# Interface replacements in a minibinder against a DUF302 protein

The target was a DUF302 domain-containing protein from Bacillaceae.

Target sequence: MYHYTKSTTKSEQEVIESLEKAIKENEFGLLWKFEIHKKLEEKGLPYNQNITVFEVCNPKAASNVLEIDPMVSYFLPCKIVVIADDNEVKVGFVKPSVLIGLTENDKMDELVATIEAKLVNTIDQAIK

Starting binder: SRARRRAKLFRVVRRLLERAARDPSTIDEVMDAIFYMMSDFLEDARPRERREFVRELRRLLEEAGRRSPDLDRYFRENAEEIERRIEELLQ

The predicted pose of the binder on its target:
């Protein structure tokens, strides 16, 4: 499975507040946040779910992987996505281990495993 | 193949334990990474495979503890939590 995703009946607002706290607690910085549904609406393309993207970075980890292979920049920063409708909120990310697997380069496996575990902890804390 | 992915997983586990031995401040994050990788790999595994993975994990933790006083101390001080996480892998 290429993604780690959890669902909750908590409100979108509660999840977003918890997620921003969990990002900091798991040693990520929040670089950018944007709402895909609002961008679509601005272009006259209605969409019936809220989709918020959080671009997050662990600066030391990013520095380490870029030193090994600058092409990894295609996968940075990590993204955490919140998808919400009237019934549920989903929170998840694409697994960095899957993305790195595309490179056939195993020099980053240890670092990627630690980052992916921190992302999992972030999701789990956000929906607690 | 699954056998090749298993071999790679345990190579990464071994390297993570070696990192924790060199830098004890990383022990908590290393242990979280190890248990996450085991859980992810075993998501749909049958009970026999789960038991085989846990047996190999215990062997690697014991070996790491013999080589690192800091890891040995961590394993003794956190034994109850480690056993709880192992039990979760068996379910």
């Amino acid at each position: 499975m290429y993604h780690y995703t959890k669902s909750t009946t908590k409100s979108e607002q509660e999840v977003i507040e918890s997620l921003e706290k969990a990002i900091k607690e798991n040693e990520f910085g929040l670089l950018w946040k944007f709402e895909i549904h609002k961008k679509l609406e601005e272009k006259g393309l209605p969409y019936n779910q809220n989709i918020t993207v959080f671009e997050v970075c662990n600066p030391k980890a990013a520095s380490n992987v870029l030193e090994i292979d600058p092409m990894v920049s295609y996968f940075l920063p990590c993204k955490i996505v919140v998808i919400a409708d009237d019934n549920e909120v989903k929170v998840g990310f694409v697994k960095p281990s899957v993305l790195i697997g595309l490179t056939e380069n195993d020099k980053m496996d240890e670092l990627v495993a630690t980052i992916e575990a921190k992302l999992v902890n972030t999701i789990d804390q956000a929906i607690k | 193949s699954r056998a090749r992915r298993r071999a790679k997983l345990f190579r990464v586990v071994r390297r993570l334990l070696e990192r924790a031995a060199r830098d004890p401040s990383t022990i908590d994050e290393v242990m979280d990474a190890i248990f996450y990788m085991m859980s992810d790999f075993l998501e749909d595994a049958r009970p026999r495979e789960r038991r085989e993975f846990v047996r190999e994990l215990r062997r690697l933790l014991e070996e790491a503890g013999r080589r690192s006083p800091d890891l040995d101390r961590y394993f003794r001080e956190n034994a109850e939590e480690i056993e709880r996480r192992i039990e979760e892998l068996l379910q």

Every structure and binding outcome described here came from computational prediction, and none was measured.

## Binder helix 2 and target A113 to K118

What happened to predicted binding with E29D was that it went up. In the binder's second helix, E29 had leaned against target K118 and formed a salt bridge with it, while sitting near the like-charged target E27. D29 gave up the packing but kept the bridge and the awkward neighbor. The contacts did not explain the gain, although a shorter side chain may have less freedom to lose when it pairs. This variant became the template.

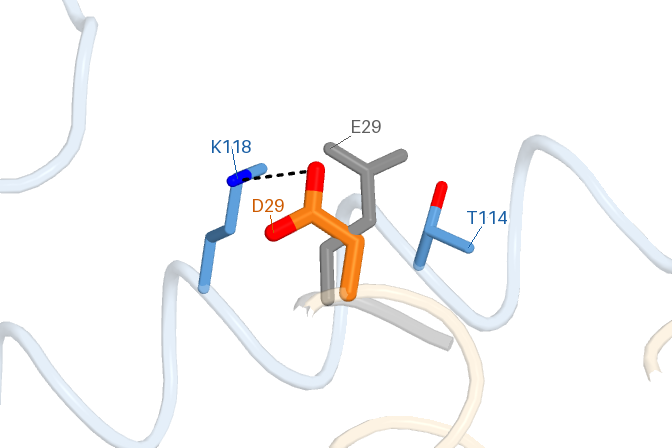
E29D beside target T114 and K118, with the old side chain in gray, the new one in orange and target residues in blue. The close-ups each come from a single predicted structure, whose polar contacts are dashed; the text follows the consensus of the predictions, so the two can differ.

Tried R15Q+D29V; binding dropped, per the model. In helix 1, Q15 still rested against target E110 as R15 had, but offered that acid no positive charge. V29 traded the K118 salt bridge for contact with target T114. Either loss of charge could have been responsible, and the template stayed as it was.

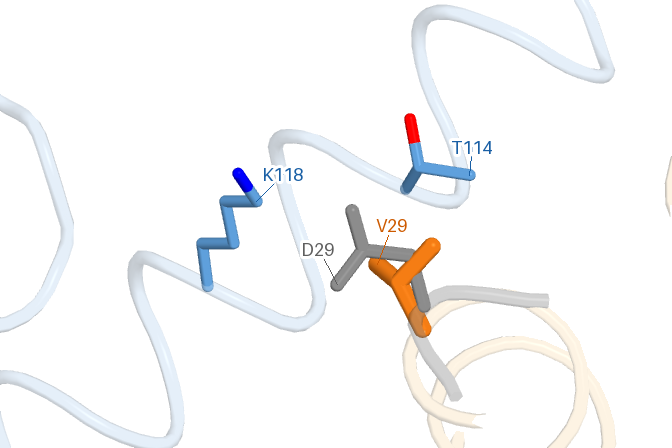
D29V with target T114 and K118.

A33G weakened predicted binding. The methyl group of binder A33, in helix 2, had fitted against target A113 and T114, whereas glycine only grazed those residues and A117. Removing it probably loosened a close fit between helices, and glycine also tends to destabilize a helix. Alanine was retained.

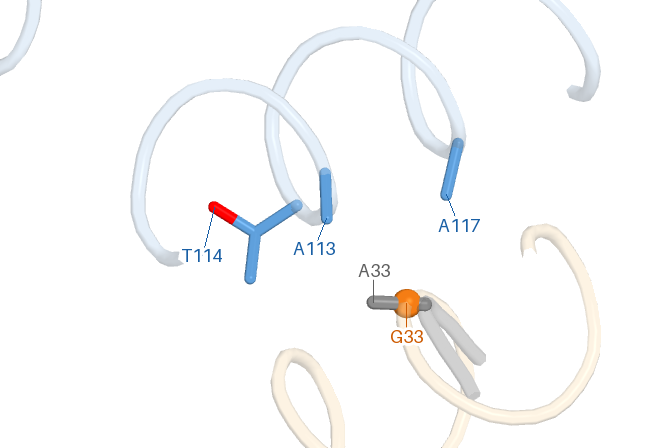
A33G facing target A113, T114 and A117.

With D29H+A33D, what happened to modelled binding was that it fell sharply. The binder could no longer be placed reliably, so there were no new contacts to interpret. Histidine removed the acid that had paired with target K118, and aspartate put a charge where a methyl had met target A113 and T114. Both were plausible liabilities, and neither was kept.

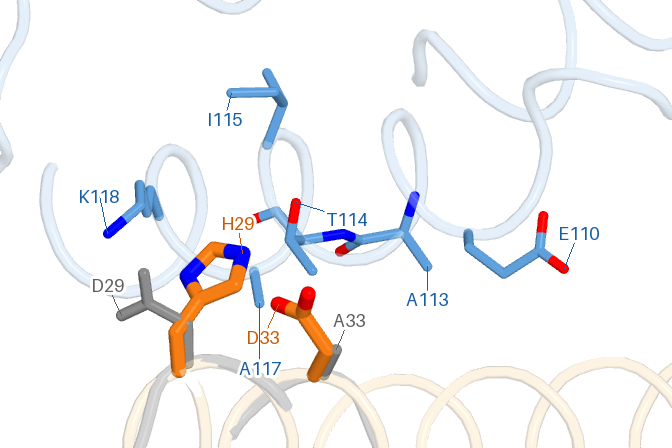
D29H+A33D laid onto the earlier design's pose, near target E110, A113, T114, I115, A117 and K118.

## Both binder helices, from target D109 to K118

Tried L16M; binding dropped steeply, per the model. M16, in helix 1, touched target E110 just as leucine had, but the surroundings changed. Binder V12 lost its packing against target D109, R15 against E110, and A33 against T114. This suggested that the branched leucine helped seat both helices in a way the longer, more flexible methionine could not. L16 stayed.

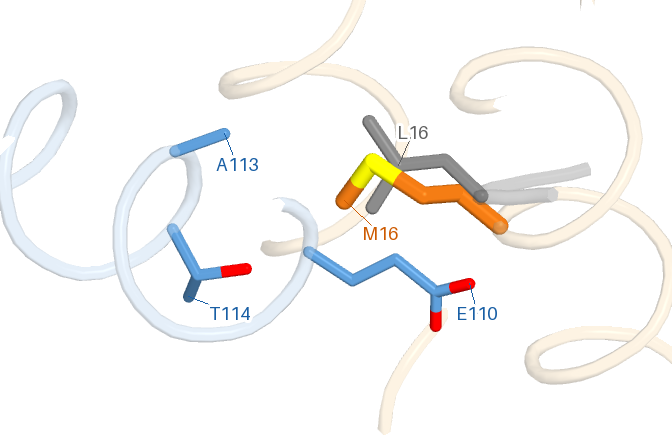
L16M with target E110, A113 and T114.

D29M greatly weakened predicted binding. Methionine lay along target T114 and K118 and removed the like-charge pairing with E27, but it could not form the salt bridge. The bridge was apparently worth more than that packing and relief together, so the template kept D29.

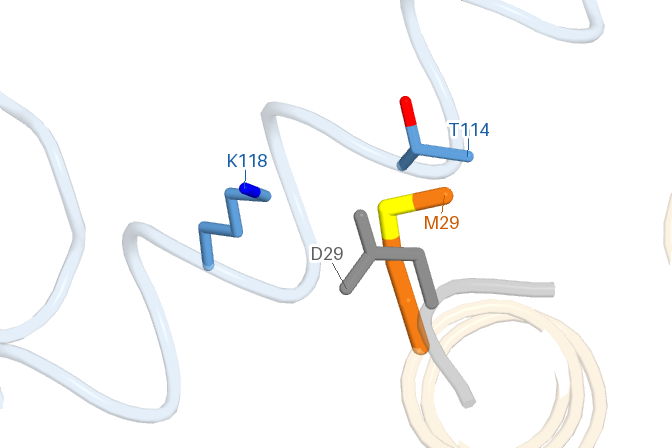
D29M next to target T114 and K118.

What happened to computed binding with R15M+D40H was a large fall, and no dependable bound arrangement emerged. In the template, binder R15 had rested on target E110, while D40 in helix 2 had formed a salt bridge with K95 in a target loop. Each replacement removed a charge that complemented its neighbor, but the variant could not show which mattered more. It was set aside.

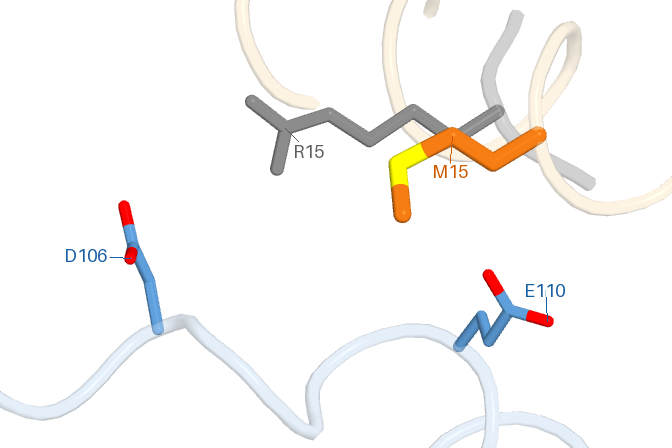
R15M near target D106 and E110.

## Binder helix 1 and target D106 to A113

Tried V12L+M37S; binding rose, per the model. In helix 1, L12 kept valine's contacts with target D109 and E110 and also reached A113. In helix 2, M37 had covered that same alanine, and the smaller serine only brushed it. Binder R15 gained a salt bridge and a backbone hydrogen bond to target D106, while binder K8 lost its bridge to D109.

One reading was that leucine took over the surface methionine vacated and helix 1 settled closer to the D106 loop. Neither replacement could be credited alone, and both entered the template.

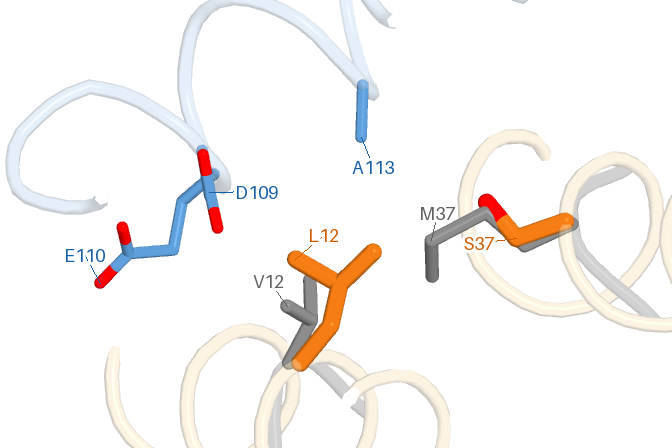
V12L+M37S around target D109, E110 and A113.

K8Y+R15L greatly weakened predicted binding, and the binder adopted a different pose. Binder K8, in helix 1, had only skimmed target D109. Y8 nestled among target S97, D109, V112, A113 and E116, hydrogen bonding to E116 and to the backbone of V112 and A113. L15 moved onto target A113 and T114, giving up arginine's salt bridges to D106 and E110 and its hydrogen bond to the D106 backbone.

The tyrosine looked well accommodated, but its contacts belonged to a rearranged complex that fared much worse overall. The template was unchanged.

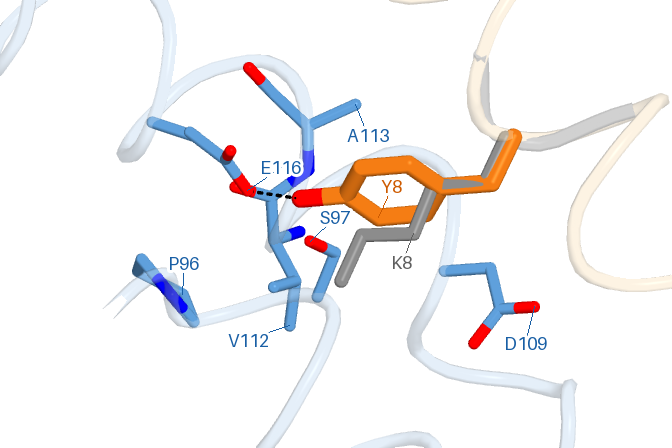
K8Y with the old binder laid onto the new pose, among target P96, S97, D109, V112, A113 and E116.

What happened to predicted binding with L12V+D29E was that it went down. These reversions restored the starting binder apart from S37. V12 touched target D109 but not E110 or A113, while E29 kept the K118 bridge and added packing against target T114 and K118. Binder K8 recovered its bridge to D109, but R15 lost those to D106 and E110. Serine at 37 was thus not enough to sustain the arginine's network, and L12 and D29 remained in the template.

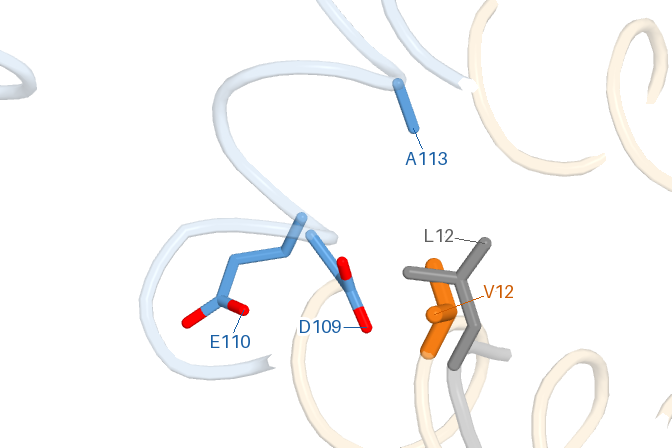
L12V with target D109, E110 and A113.

Tried L12F; binding fell heavily, per the model, and the binder's placement became uncertain. Leucine had fitted against target D109, E110 and A113. A rigid aromatic ring may have been too bulky there, though no trustworthy contacts were available to check this. Leucine was kept.

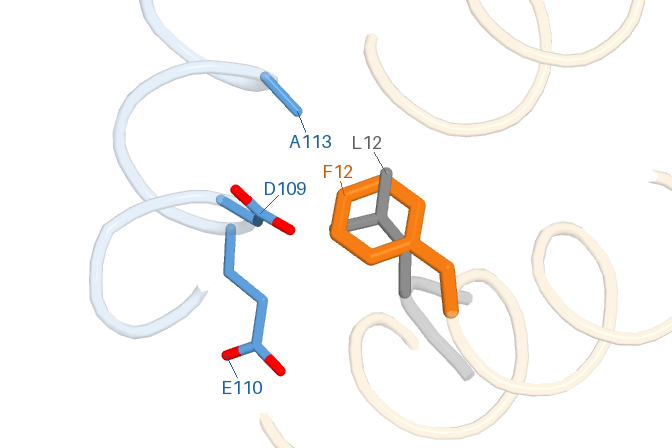
L12F beside target D109, E110 and A113.

## Binder helix 2, from target K118 to Y4

D29K weakened predicted binding severely. Binder K29 still lay against target K118, but a salt bridge had turned into a meeting of two positive side chains. Any attraction to the nearby target E27 evidently failed to compensate, and the variant was dropped.

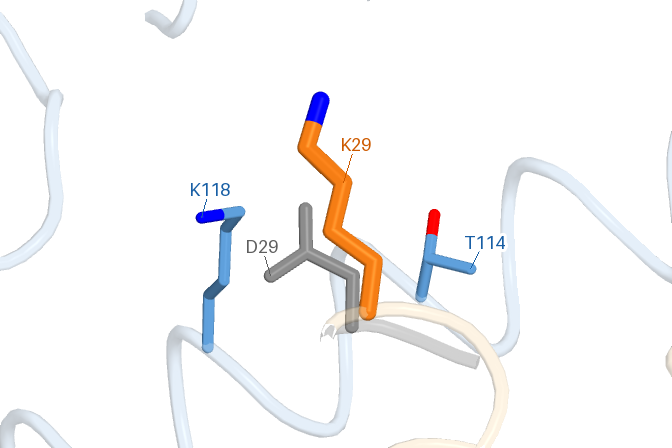
D29K with target T114 and K118.

With D29S, what happened to modelled binding was that it declined. Serine made only glancing contact with target T114 and K118, and the salt bridge was gone. The penalty was smaller than with methionine or lysine, perhaps because a small neutral group added neither bulk nor repulsion. Being short and polar was still no substitute for the charge, so D29 stayed.

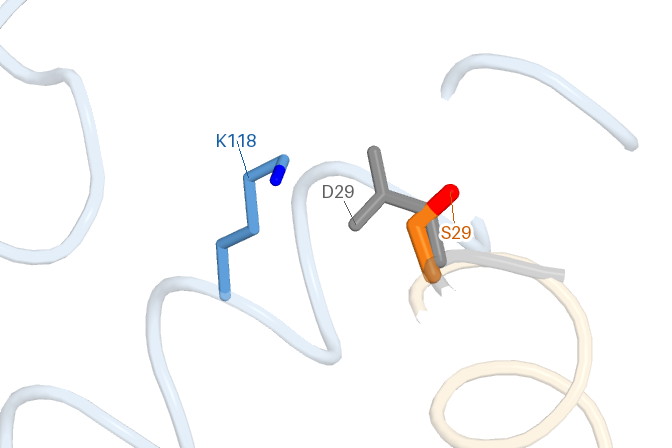
D29S near target K118.

Tried Y36W; binding rose, per the model. Binder Y36, in helix 2, had covered target E116, A117 and V120 and hydrogen bonded to E116. Tryptophan preserved all of that and extended to Y4 on a target strand. The larger ring system probably buried more nonpolar surface while its NH still satisfied the glutamate. W36 joined the template.

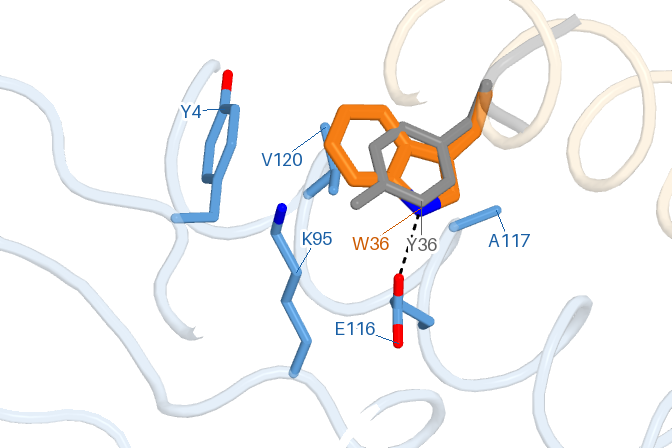
Y36W among target Y4, K95, E116, A117 and V120.

## Binder contacts along target D109 to N121

K8N+D32L weakened predicted binding. Binder K8 had been in light contact with target D109, and N8 had no consistent partner. In helix 2, D32 had only grazed target A117 and N121, and L32 sat more firmly against both. That extra packing brought no net benefit. Losing the lysine's charge near an acidic patch, or placing leucine at a partly polar edge, might have been the cause. Neither was carried forward.

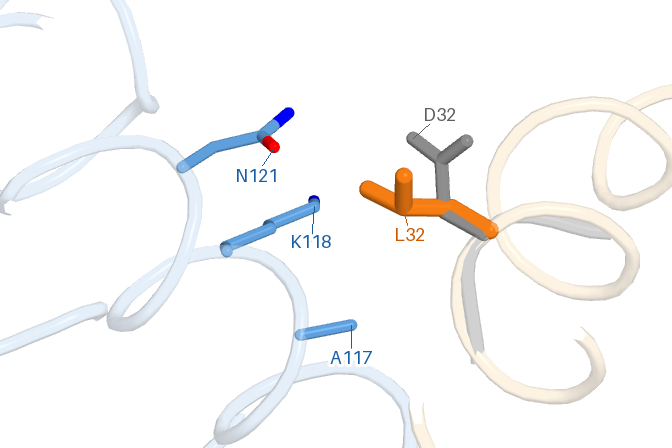
D32L with target A117, K118 and N121.

What happened to predicted binding with L12F, now on the template containing W36, was that it went far down. This time the contacts could be read, and F12 touched target D109, E110 and A113 just as leucine had. Binder R15, however, lost its salt bridge and backbone hydrogen bond to target D106 and its packing against E110. The ring seemed to disturb the arginine one helical turn away, so L12 was retained.

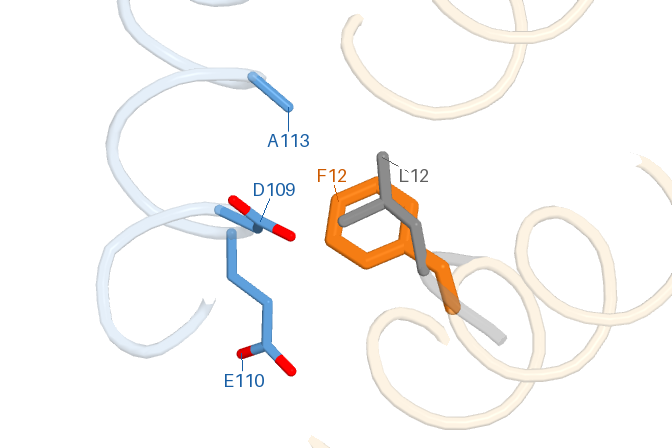
L12F against target D109, E110 and A113.

## The whole interface

The best design carried V12L+E29D+Y36W+M37S. It was predicted to bind far better than the starting binder, with a confidently modelled interface.

Final binder: SRARRRAKLFRLVRRLLERAARDPSTIDDVMDAIFWSMSDFLEDARPRERREFVRELRRLLEEAGRRSPDLDRYFRENAEEIERRIEELLQ

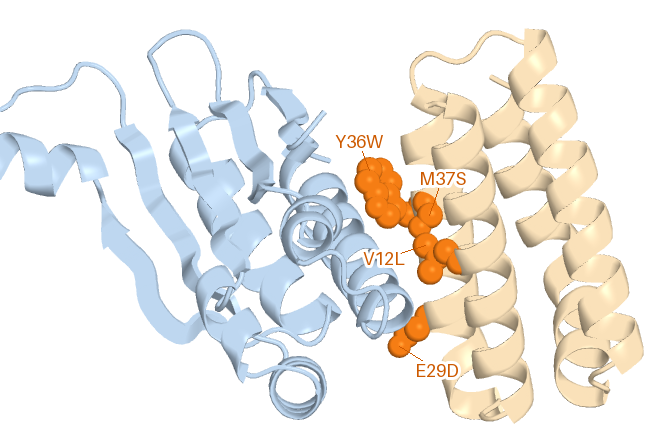
The whole final complex, with the target in pale blue, the binder in pale orange and side chains that differ from the start as orange spheres.

The predictions favored closely sized side chains along the target helix from D109 to V120, flanked by complementary charges. On binder helix 1, that meant leucine at 12, reaching target A113 in the company of a small serine at binder position 37, and leucine at 16 against target E110. Arginine at 15 paired with target D106 and E110. Every variant that replaced it fared worse, although each also carried another replacement.

On helix 2, the models preferred aspartate at 29 for target K118, alanine at 33 against A113 and T114, and tryptophan at 36 spanning Y4, E116, A117 and V120. Aspartate at 40 supplied a bridge to target K95, though its contribution was never isolated.

The predictions argued against phenylalanine at binder position 12, methionine at 16, glycine at 33, and neutral or positive residues at 29. Added packing was generally not expected to pay when it cost the charge pairing with target D106 or K118.